# Designing a nanobody against an HPF/RaiA family protein

The target is an HPF/RaiA family ribosome-associated protein from Flavobacteriaceae.

Target sequence: MNVRIEYIQMPVSESMNTKVRRKLDKLVKKFDSIVKAEVTFKQDNDPAGQGKSCAIEVHAPGARLYVRSYSDNFEKSLNESTRDLKRKLRKRKTAMQRHRGVTP

Starting nanobody (each chain is numbered sequentially): EVQLVESGGGVVQPGRSLRLSCAASGFAFDDYRMHWVRQAPGKGLEWIGNIYLSGSTSYNPSLKSLVTISRDDSTNTLYLQMNSLRAEDTAIYYCARSEETKYHDYLAYWGKGTLVTVSS

The predicted pose of the binder on its target:
Amino acid sequence: MNVRIEYIQMPVSESMNTKVRRKLDKLVKKFDSIVKAEVTFKQDNDPAGQGKSCAIEVHAPGARLYVRSYSDNFEKSLNESTRDLKRKLRKRKTAMQRHRGVTP
Amino acid sequence: EVQLVESGGGVVQPGRSLRLSCAASGFAFDDYRMHWVRQAPGKGLEWIGNIYLSGSTSYNPSLKSLVTISRDDSTNTLYLQMNSLRAEDTAIYYCARSEETKYHDYLAYWGKGTLVTVSS
């Protein structure tokens, strides 16, 4: 699987890169149609301190799935985005299986 | 078409609790982050918090101890539980749907709001 990790106006974190790759490796094992993943970390100016975001875009045949989460901690945002992405992938997989399984 | 309809507002006494509802239709409710926002008379909009697809929540830190957001994907309903209400919590309460793209994240769809008045 092709993985791209981008840091918008902030330094690269190799410890975060390792966490991202580990999480994406687990996802590919469950959802083998994933071709590409793009992960973006960004620090927004948020007076409430909730501006640490993680966005994930996943490319699969016929689909692009997108999630984004915000928190006070980049690892927390990565974890939340991963949870939301899993939910979308499960929903897509179930829909595809139901579509294939319905035969006249 | 996307529709969001808030309900449960009204006049309540200080110290009481109130639960607001937001009925959603016209979209796959369980695919979207959902938000609560309020506007006190003569004030700007104040973000209360959001709830993710997974059910996890994030709140405005100034309101975190007073509010709880939940969702029921089986009934397409978003909830706001507010506790220990004060006069300063008097506001119009809106639910809103997150609209995210690779380039933008903003609240594109809003309900009409429900008025909460906290008064003796």
């Amino acid at each position: 699987m092709n993985v791209r990790i981008e840091y918008i106006q902030m330094p690269v974190s190799e410890s975060m890169n390792t966490k991202v790759r580990r999480k994406l490796d687990k996802l590919v094992k469950k959802f083998d149609s994933i071709v590409k993943a793009e992960v973006t970390f960004k620090q927004d100016n948020d007076p409430a301190g909730q501006g640490k975001s993680c966005a994930i875009e996943v490319h699969a045949p016929g689909a692009r799935l997108y999630v984004r989460s915000y928190s006070d901690n980049f690892e927390k945002s990565l974890n939340e985005s991963t949870r939301d992405l899993k939910r979308k992938l499960r929903k897509r997989k179930t829909a595809m299986q139901r579509h294939r399984g319905v035969t006249p | 078409e996307v529709q969001l309809v808030e309900s449960g507002g009204g006049v309540v006494q200080p110290g009481r609790s109130l639960r607001l509802s937001c009925a959603a239709s016209g979209f796959a409710f369980d695919d979207y982050r959902m938000h609560w926002v309020r506007q006190a008379p003569g004030k700007g909009l104040e973000w209360i918090g959001n709830i993710y697809l997974s059910g996890s929540t994030s709140y405005n830190p100034s309101l975190k101890s007073l509010v709880t957001i939940s969702r029921d994907d089986s009934t397409n309903t978003l909830y706001l539980q507010m506790n220990s209400l004060r006069a300063e919590d008097t506001a119009i309460y809106y639910c809103a749907r997150s609209e995210e793209t690779k380039y933008h994240d903003y609240l594109a769809y809003w309900g009409k709001g429900t008025l909460v008045t906290v008064s003796s």

All structures and binding outcomes here are computational predictions, and none has been measured.

## Candidate 1

What happens when the binder's CDR2 loop takes Tyr52Ala and Leu53Ala?

Result: The candidate comes out far behind in the prediction, so the starting nanobody remains the working design. Binder Tyr52 lies against target Ser69, Glu80 and Asp84 and hydrogen-bonds to the Tyr70 backbone, while binder Leu53 meets target Asp84 and Lys88. The mutant cannot be placed reliably, probably because two methyl groups cannot fill this space.

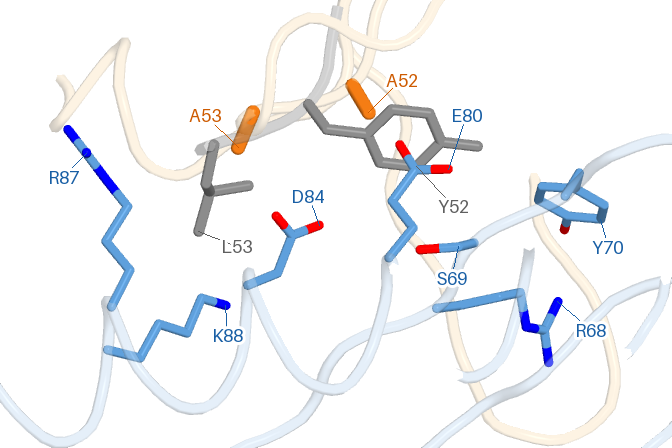
Tyr52Ala and Leu53Ala near target Tyr70, Glu80 and Asp84, with old side chains gray, new ones orange and target residues blue. These views use one predicted model apiece and draw its polar contacts as dashes; the description keeps to bonds found in a majority of the models.

## Candidate 2

How do Asp31Thr in CDR1 and Lys102Arg and Asp105Ser in CDR3 fare?

Result: This candidate outperforms in silico and becomes the working design. Binder Thr31 trades a salt bridge with target Lys91 for packing against both Lys88 and Lys91. Binder Arg102 keeps the bridge to target Glu38, adds one to Glu57 and escapes the like charge of Arg4. Binder Ser105 retains only the packing against target Tyr70, while binder Glu100 gains a bridge to target Arg68. Better charge pairing may contribute, though no mutation is tested alone.

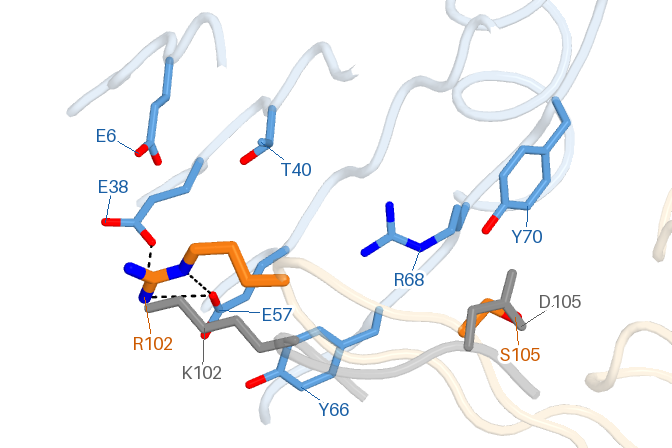
Lys102Arg and Asp105Ser near target Glu38, Glu57, Arg68 and Tyr70.

## Candidate 3

What do Leu53Glu and His104Lys do to the working design?

Result: By the model, the candidate is much less likely to bind, and it is dropped. Binder Leu53 rests against Asp84, Arg87 and Lys88 on the target helix, and binder His104 makes a backbone hydrogen bond to target Arg68. No dependable complex emerges, so repulsion between the new glutamate and target Asp84 is only a possibility.

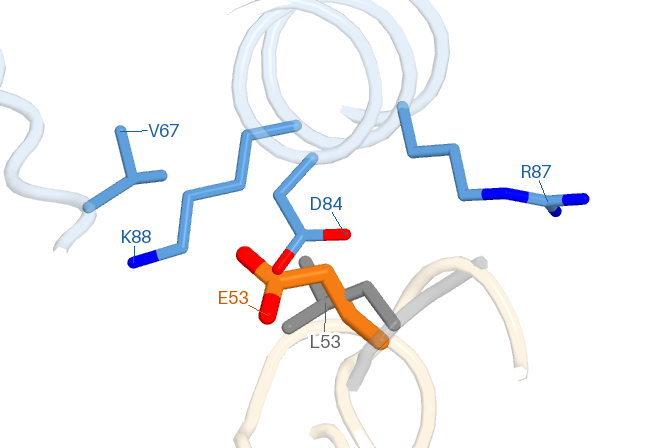
Leu53Glu laid onto the earlier design's pose, near target Asp84, Arg87 and Lys88.

## Candidate 4

Where do Thr31Asp, Ser98Thr and Ser105Asp leave the binder?

Result: It comes out behind in the prediction, so the working design stands. The restored aspartates recover a salt bridge to target Lys91 and a hydrogen bond to target Tyr70, and binder residue 98 makes no lasting contact either way. Binder Glu100, however, loses its packing and bridge with target Arg68. Other salt bridges appear, so extra polar contacts do not guarantee a better prediction.

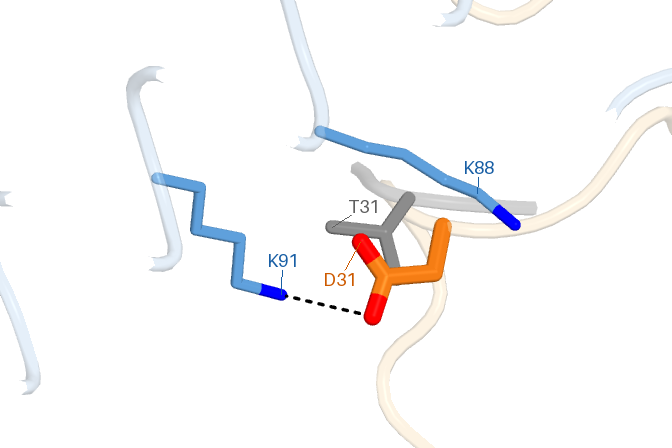
Thr31Asp beside target Lys88 and Lys91.

## Candidate 5

Do Ala28Glu and Leu107Met help or hurt?

Result: The pair comes out ahead in the prediction and joins the working design. Binder Ala28 only grazes target Lys91, whereas the longer Glu28 packs against it, plausibly a good setting for a negative charge. Binder residue 107 has no stable target contact before or after, so any contribution from methionine is unexplained.

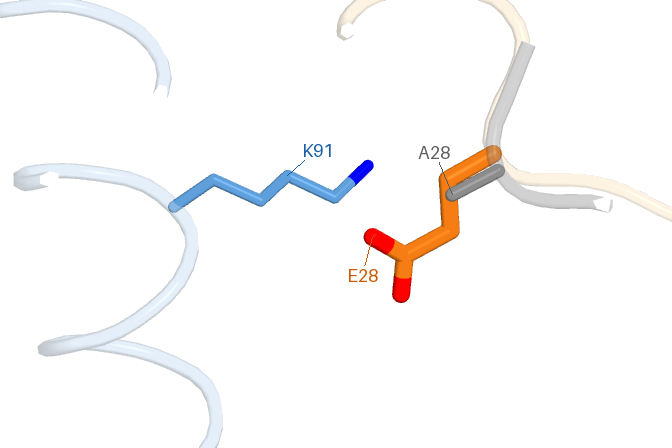
Ala28Glu beside target Lys91.

## Candidate 6

How does the binder respond to Asp30Asn, Arg33Leu and His104Arg?

Result: It underperforms badly in silico, and the mutations are discarded. Binder Asp30 forms a salt bridge with target Lys91, which neutral asparagine cannot do. Binder Arg33 hydrogen-bonds to the target's Arg68 backbone, which a leucine side chain cannot do either. Binder His104 only brushes target Arg68. The first two changes offer likely explanations, but the mutant's placement is uncertain.

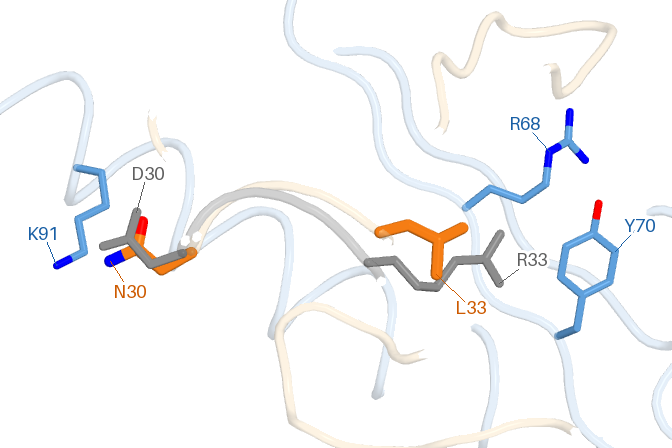
Asp30Asn and Arg33Leu near target Arg68, Tyr70 and Lys91.

## Candidate 7

What follows from Ser54Asp, Arg102Asp and His104Tyr?

Result: The prediction puts this candidate far behind, and it is set aside. Binder Ser54 hydrogen-bonds to target Glu80, and binder Arg102 pairs with target Glu38 and Glu57, while binder His104 is peripheral. Both new aspartates would face acidic residues, suggesting repulsion, although there is no reliable complex to confirm it.

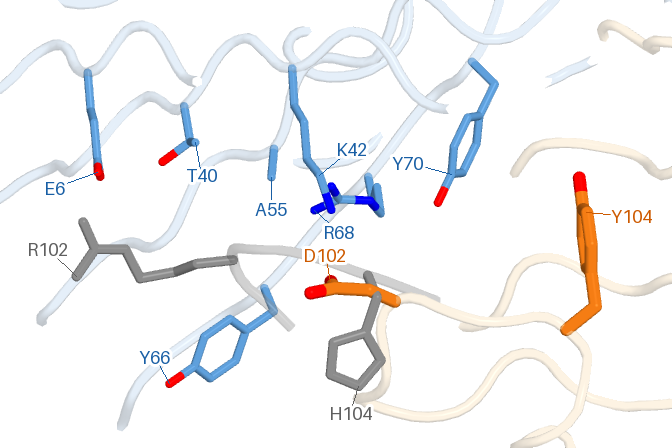
Arg102Asp and His104Tyr laid onto the earlier design's pose, near target Glu6, Tyr66 and Arg68.

## Candidate 8

What is the effect of Arg33Ser with Tyr103Lys?

Result: Binding becomes much less likely, by the model, and neither mutation is kept. Binder Tyr103 covers target Glu6, Ile8 and Thr40 and hydrogen-bonds to that glutamate. Lysine lacks its flat ring, and serine at binder position 33 is probably too short to reach target Arg68 and Tyr70. The mutant finds no convincing position.

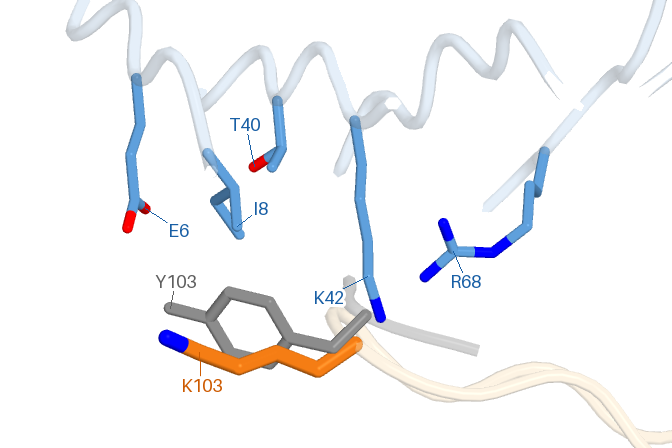
Tyr103Lys near target Glu6, Ile8 and Thr40.

## Candidate 9

How do Ser58Gly, Thr101Ser and Tyr103Asp compare with the working design?

Result: They underperform by a wide margin in silico and are dropped. Binder Ser101 preserves the backbone hydrogen bond to target Arg68, and binder Gly58 loses only a faint contact with target Tyr70. Binder Asp103 gives up the tyrosine's packing and hydrogen bonds and merely skims target Arg68, making loss of the ring the likeliest cause.

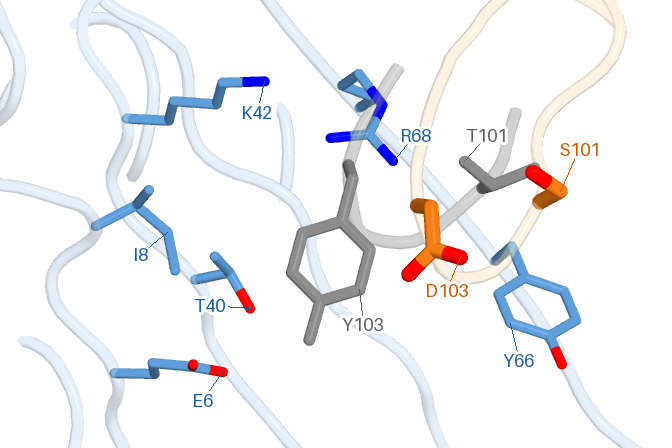
Tyr103Asp and Thr101Ser near target Glu6, Ile8 and Arg68.

## Candidate 10

Which way do Ser58Asn and Ser98Thr move the prediction?

Result: The candidate falls far behind, leaving the working design unchanged. Binder Ser58 scarcely reaches target Tyr70, and binder Ser98 has no persistent target contact, yet the mutant cannot be positioned with confidence. The contacts do not explain this.

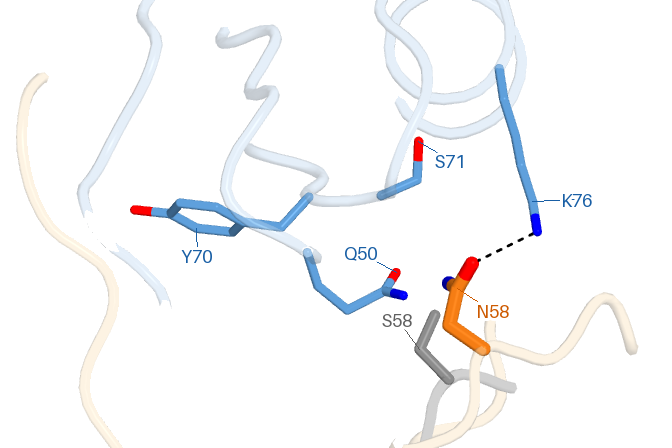
Ser58Asn near target Gln50, Tyr70, Ser71 and Lys76.

## Candidate 11

What happens with Thr31Gln, Ser54Trp and Ser56Asp?

Result: The model finds binding far less likely, so none is retained. Binder Thr31 sits against target Lys88 and Lys91, and binder Ser54 and Ser56 both hydrogen-bond to target Glu80. Tryptophan may crowd the helix, while aspartate replaces a hydroxyl with a charge that could repel Glu80. The new geometry is unresolved.

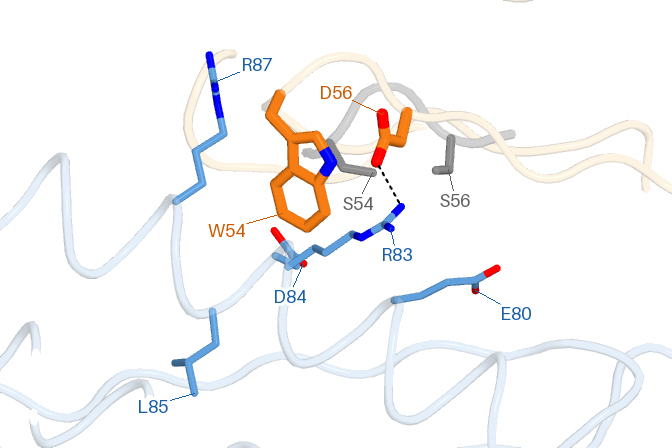
Ser54Trp and Ser56Asp near target Glu80, Arg83 and Asp84.

## Candidate 12

How does CDR3 fare with Arg102Pro and Ser105Asp?

Result: The candidate underperforms in silico and is not kept. Binder Pro102 packs against target Glu57 and Tyr66 but forfeits both salt bridges. Neighboring binder Tyr103 loses its hydrogen bond to target Glu6 and its packing against Ile8 and Thr40. These losses appear to outweigh the hydrogen bond that binder Asp105 adds to target Tyr70.

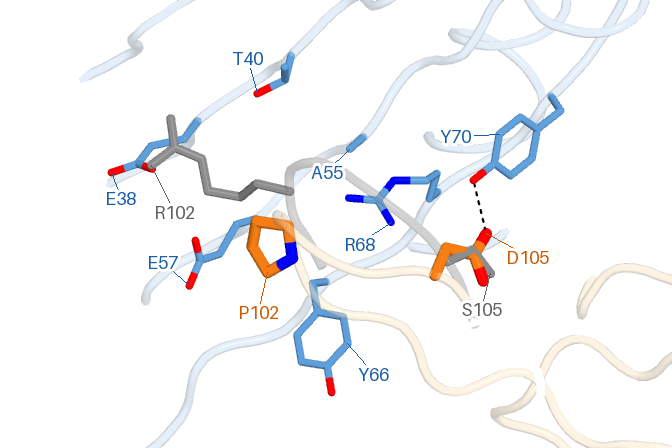
Arg102Pro and Ser105Asp near target Glu38, Glu57, Tyr66 and Tyr70.

## Candidate 13

What does the model make of Glu28Thr and Arg102Gly?

Result: It puts them far behind, and the working design stays. Binder Glu28 lies against target Lys91, and binder Arg102 bridges to target Glu38 and Glu57. Both charges disappear, and glycine may also loosen CDR3, which could explain why no well-defined complex is predicted.

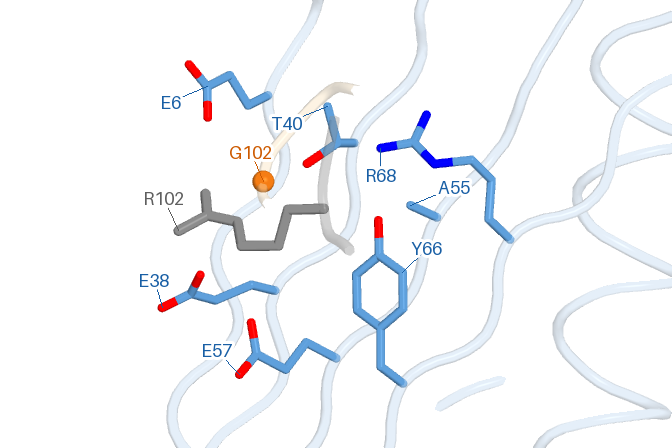
Arg102Gly near target Glu38, Glu57 and Arg68.

## Candidate 14

Do Leu53His, Ser58Arg and Glu100Arg help or hurt?

Result: Together they underperform heavily in silico and are discarded. Polar histidine may fit poorly where binder Leu53 nestles against the target helix. Replacing binder Glu100 with arginine would bring a like charge to target Arg68, and binder position 58 gains bulk near target Tyr70. Without a trustworthy structure, these explanations remain tentative.

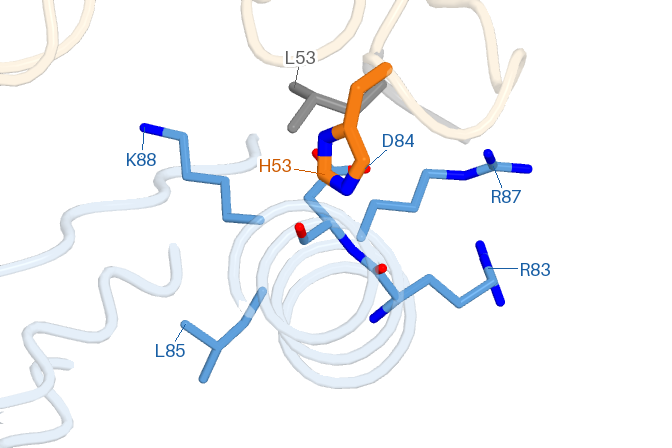
Leu53His laid onto the earlier design's pose, near target Asp84, Arg87 and Lys88.

## Candidate 15

Where do Ser56Val and Glu100Gln place the candidate?

Result: It lands far behind in the prediction and is dropped. Valine lacks the hydroxyl that binder Ser56 offers target Glu80. Glutamine keeps the shape of binder Glu100 but removes its negative charge beside target Arg68. Either loss could matter, and the mutant's own contacts are uncertain.

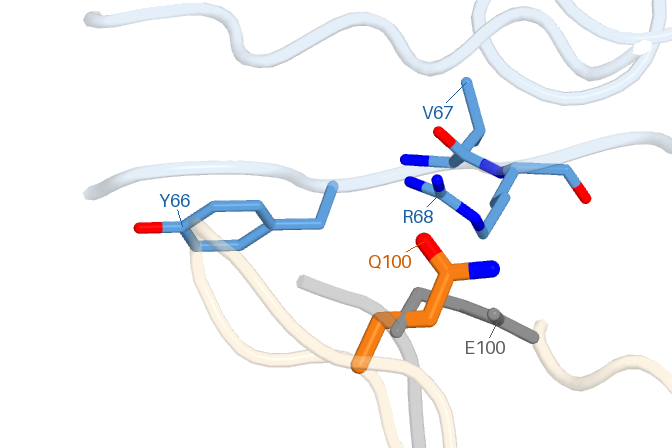
Glu100Gln laid onto the earlier design's pose, near target Tyr66, Val67 and Arg68.

## Candidate 16

What follows from Phe29Ile, Arg102Lys and Tyr103Phe?

Result: The candidate is more likely to bind, by the model, and becomes the working design. Binder Lys102 bridges to target Glu6 and Glu38 in place of Glu38 and Glu57, despite lying near target Arg4. Binder Phe103 keeps only the packing against target Ile8 and the backbone hydrogen bond to Lys42, so the hydroxyl seems dispensable here. Binder residue 29 makes no lasting target contact either way, but binder Glu28 and Asp73 gain bridges to target Lys91 and Arg87, respectively. No single mutation can be credited.

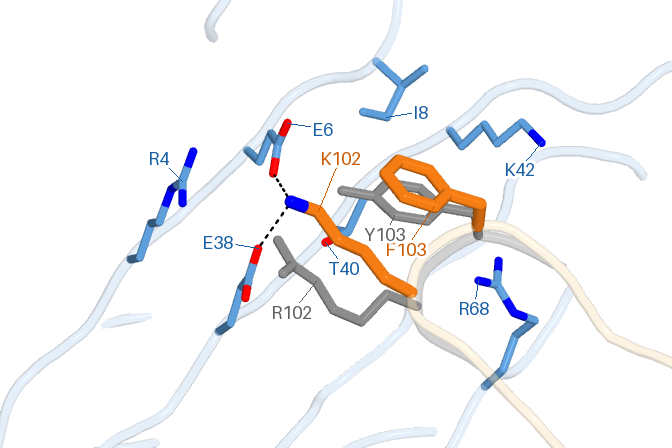
Arg102Lys and Tyr103Phe near target Arg4, Glu6, Ile8 and Glu38.

## Candidate 17

How do Tyr52Trp, Phe103Trp and Ser105Glu fare?

Result: They underperform sharply in silico and are not adopted. Binder Tyr52 fits against both strand and helix of the target, binder Phe103 meets target Ile8, and binder Ser105 lightly touches target Arg68 and Tyr70. All three replacements are larger, so crowding is plausible, though no reliable complex shows it.

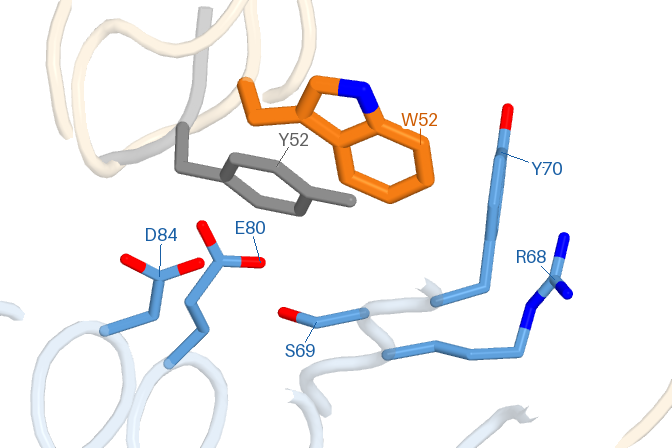
Tyr52Trp near target Ser69, Tyr70, Glu80 and Asp84.

## Candidate 18

What is the effect of Tyr52Lys with Ser105Lys?

Result: The pair comes out far behind in the prediction, and the working design holds. Binder Lys52 could in principle pair with target Glu80 or Asp84, but it gives up the tyrosine ring and hydroxyl. Binder Lys105 might also repel target Arg68. The mutant's placement is too uncertain to separate these possibilities.

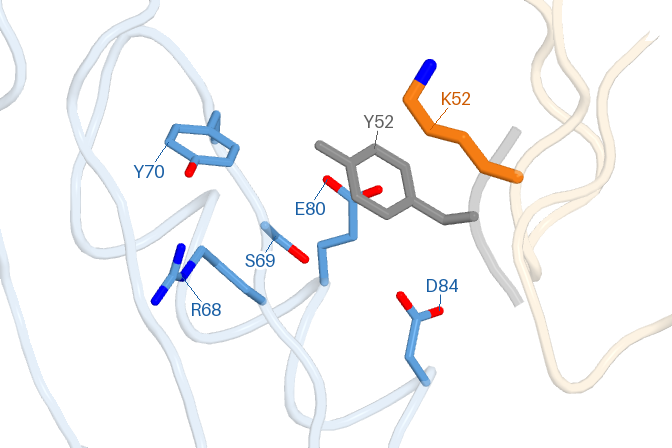
Tyr52Lys near target Ser69, Tyr70, Glu80 and Asp84.

## What this target wants from a binder

Candidate 16 is the best overall and comes out far ahead of the start, with a confidently predicted interface. It carries Ala28Glu, Phe29Ile, Asp31Thr, Tyr103Phe, Asp105Ser and Leu107Met, with position 102 back at lysine.

Final sequence: EVQLVESGGGVVQPGRSLRLSCAASGFEIDTYRMHWVRQAPGKGLEWIGNIYLSGSTSYNPSLKSLVTISRDDSTNTLYLQMNSLRAEDTAIYYCARSEETKFHSYMAYWGKGTLVTVSS

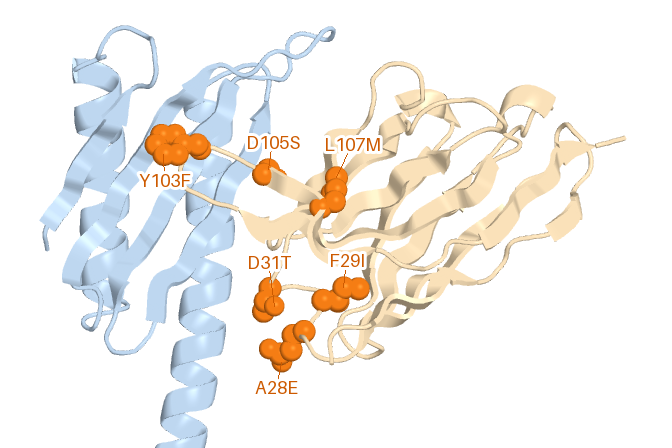
The whole final complex, with the target pale blue, the binder pale orange and side chains that differ from the start as orange spheres.

Along the target helix, the predictions favor keeping binder Tyr52 and Leu53 for packing around target Asp84, with the small hydroxyl side chains of binder Ser54 and Ser56 facing target Glu80. They also favor acidic binder residues at 28, 30 and 73 opposite target Arg87 and Lys91, while neutral threonine suffices at binder position 31.

Along the target strands, the favored binder has Arg33 against target Tyr70, Glu100 beside target Arg68, lysine or arginine at 102 for target Glu38 and its acidic neighbors, and phenylalanine or tyrosine at 103 over target Ile8.

The predictions disfavor binders with acids at 53, 54 or 56, a replacement for Tyr52 or Arg33, a lost charge at 100 or 102, or a charged residue or tryptophan at 103. Because every candidate combines mutations, these preferences for individual positions remain inferences.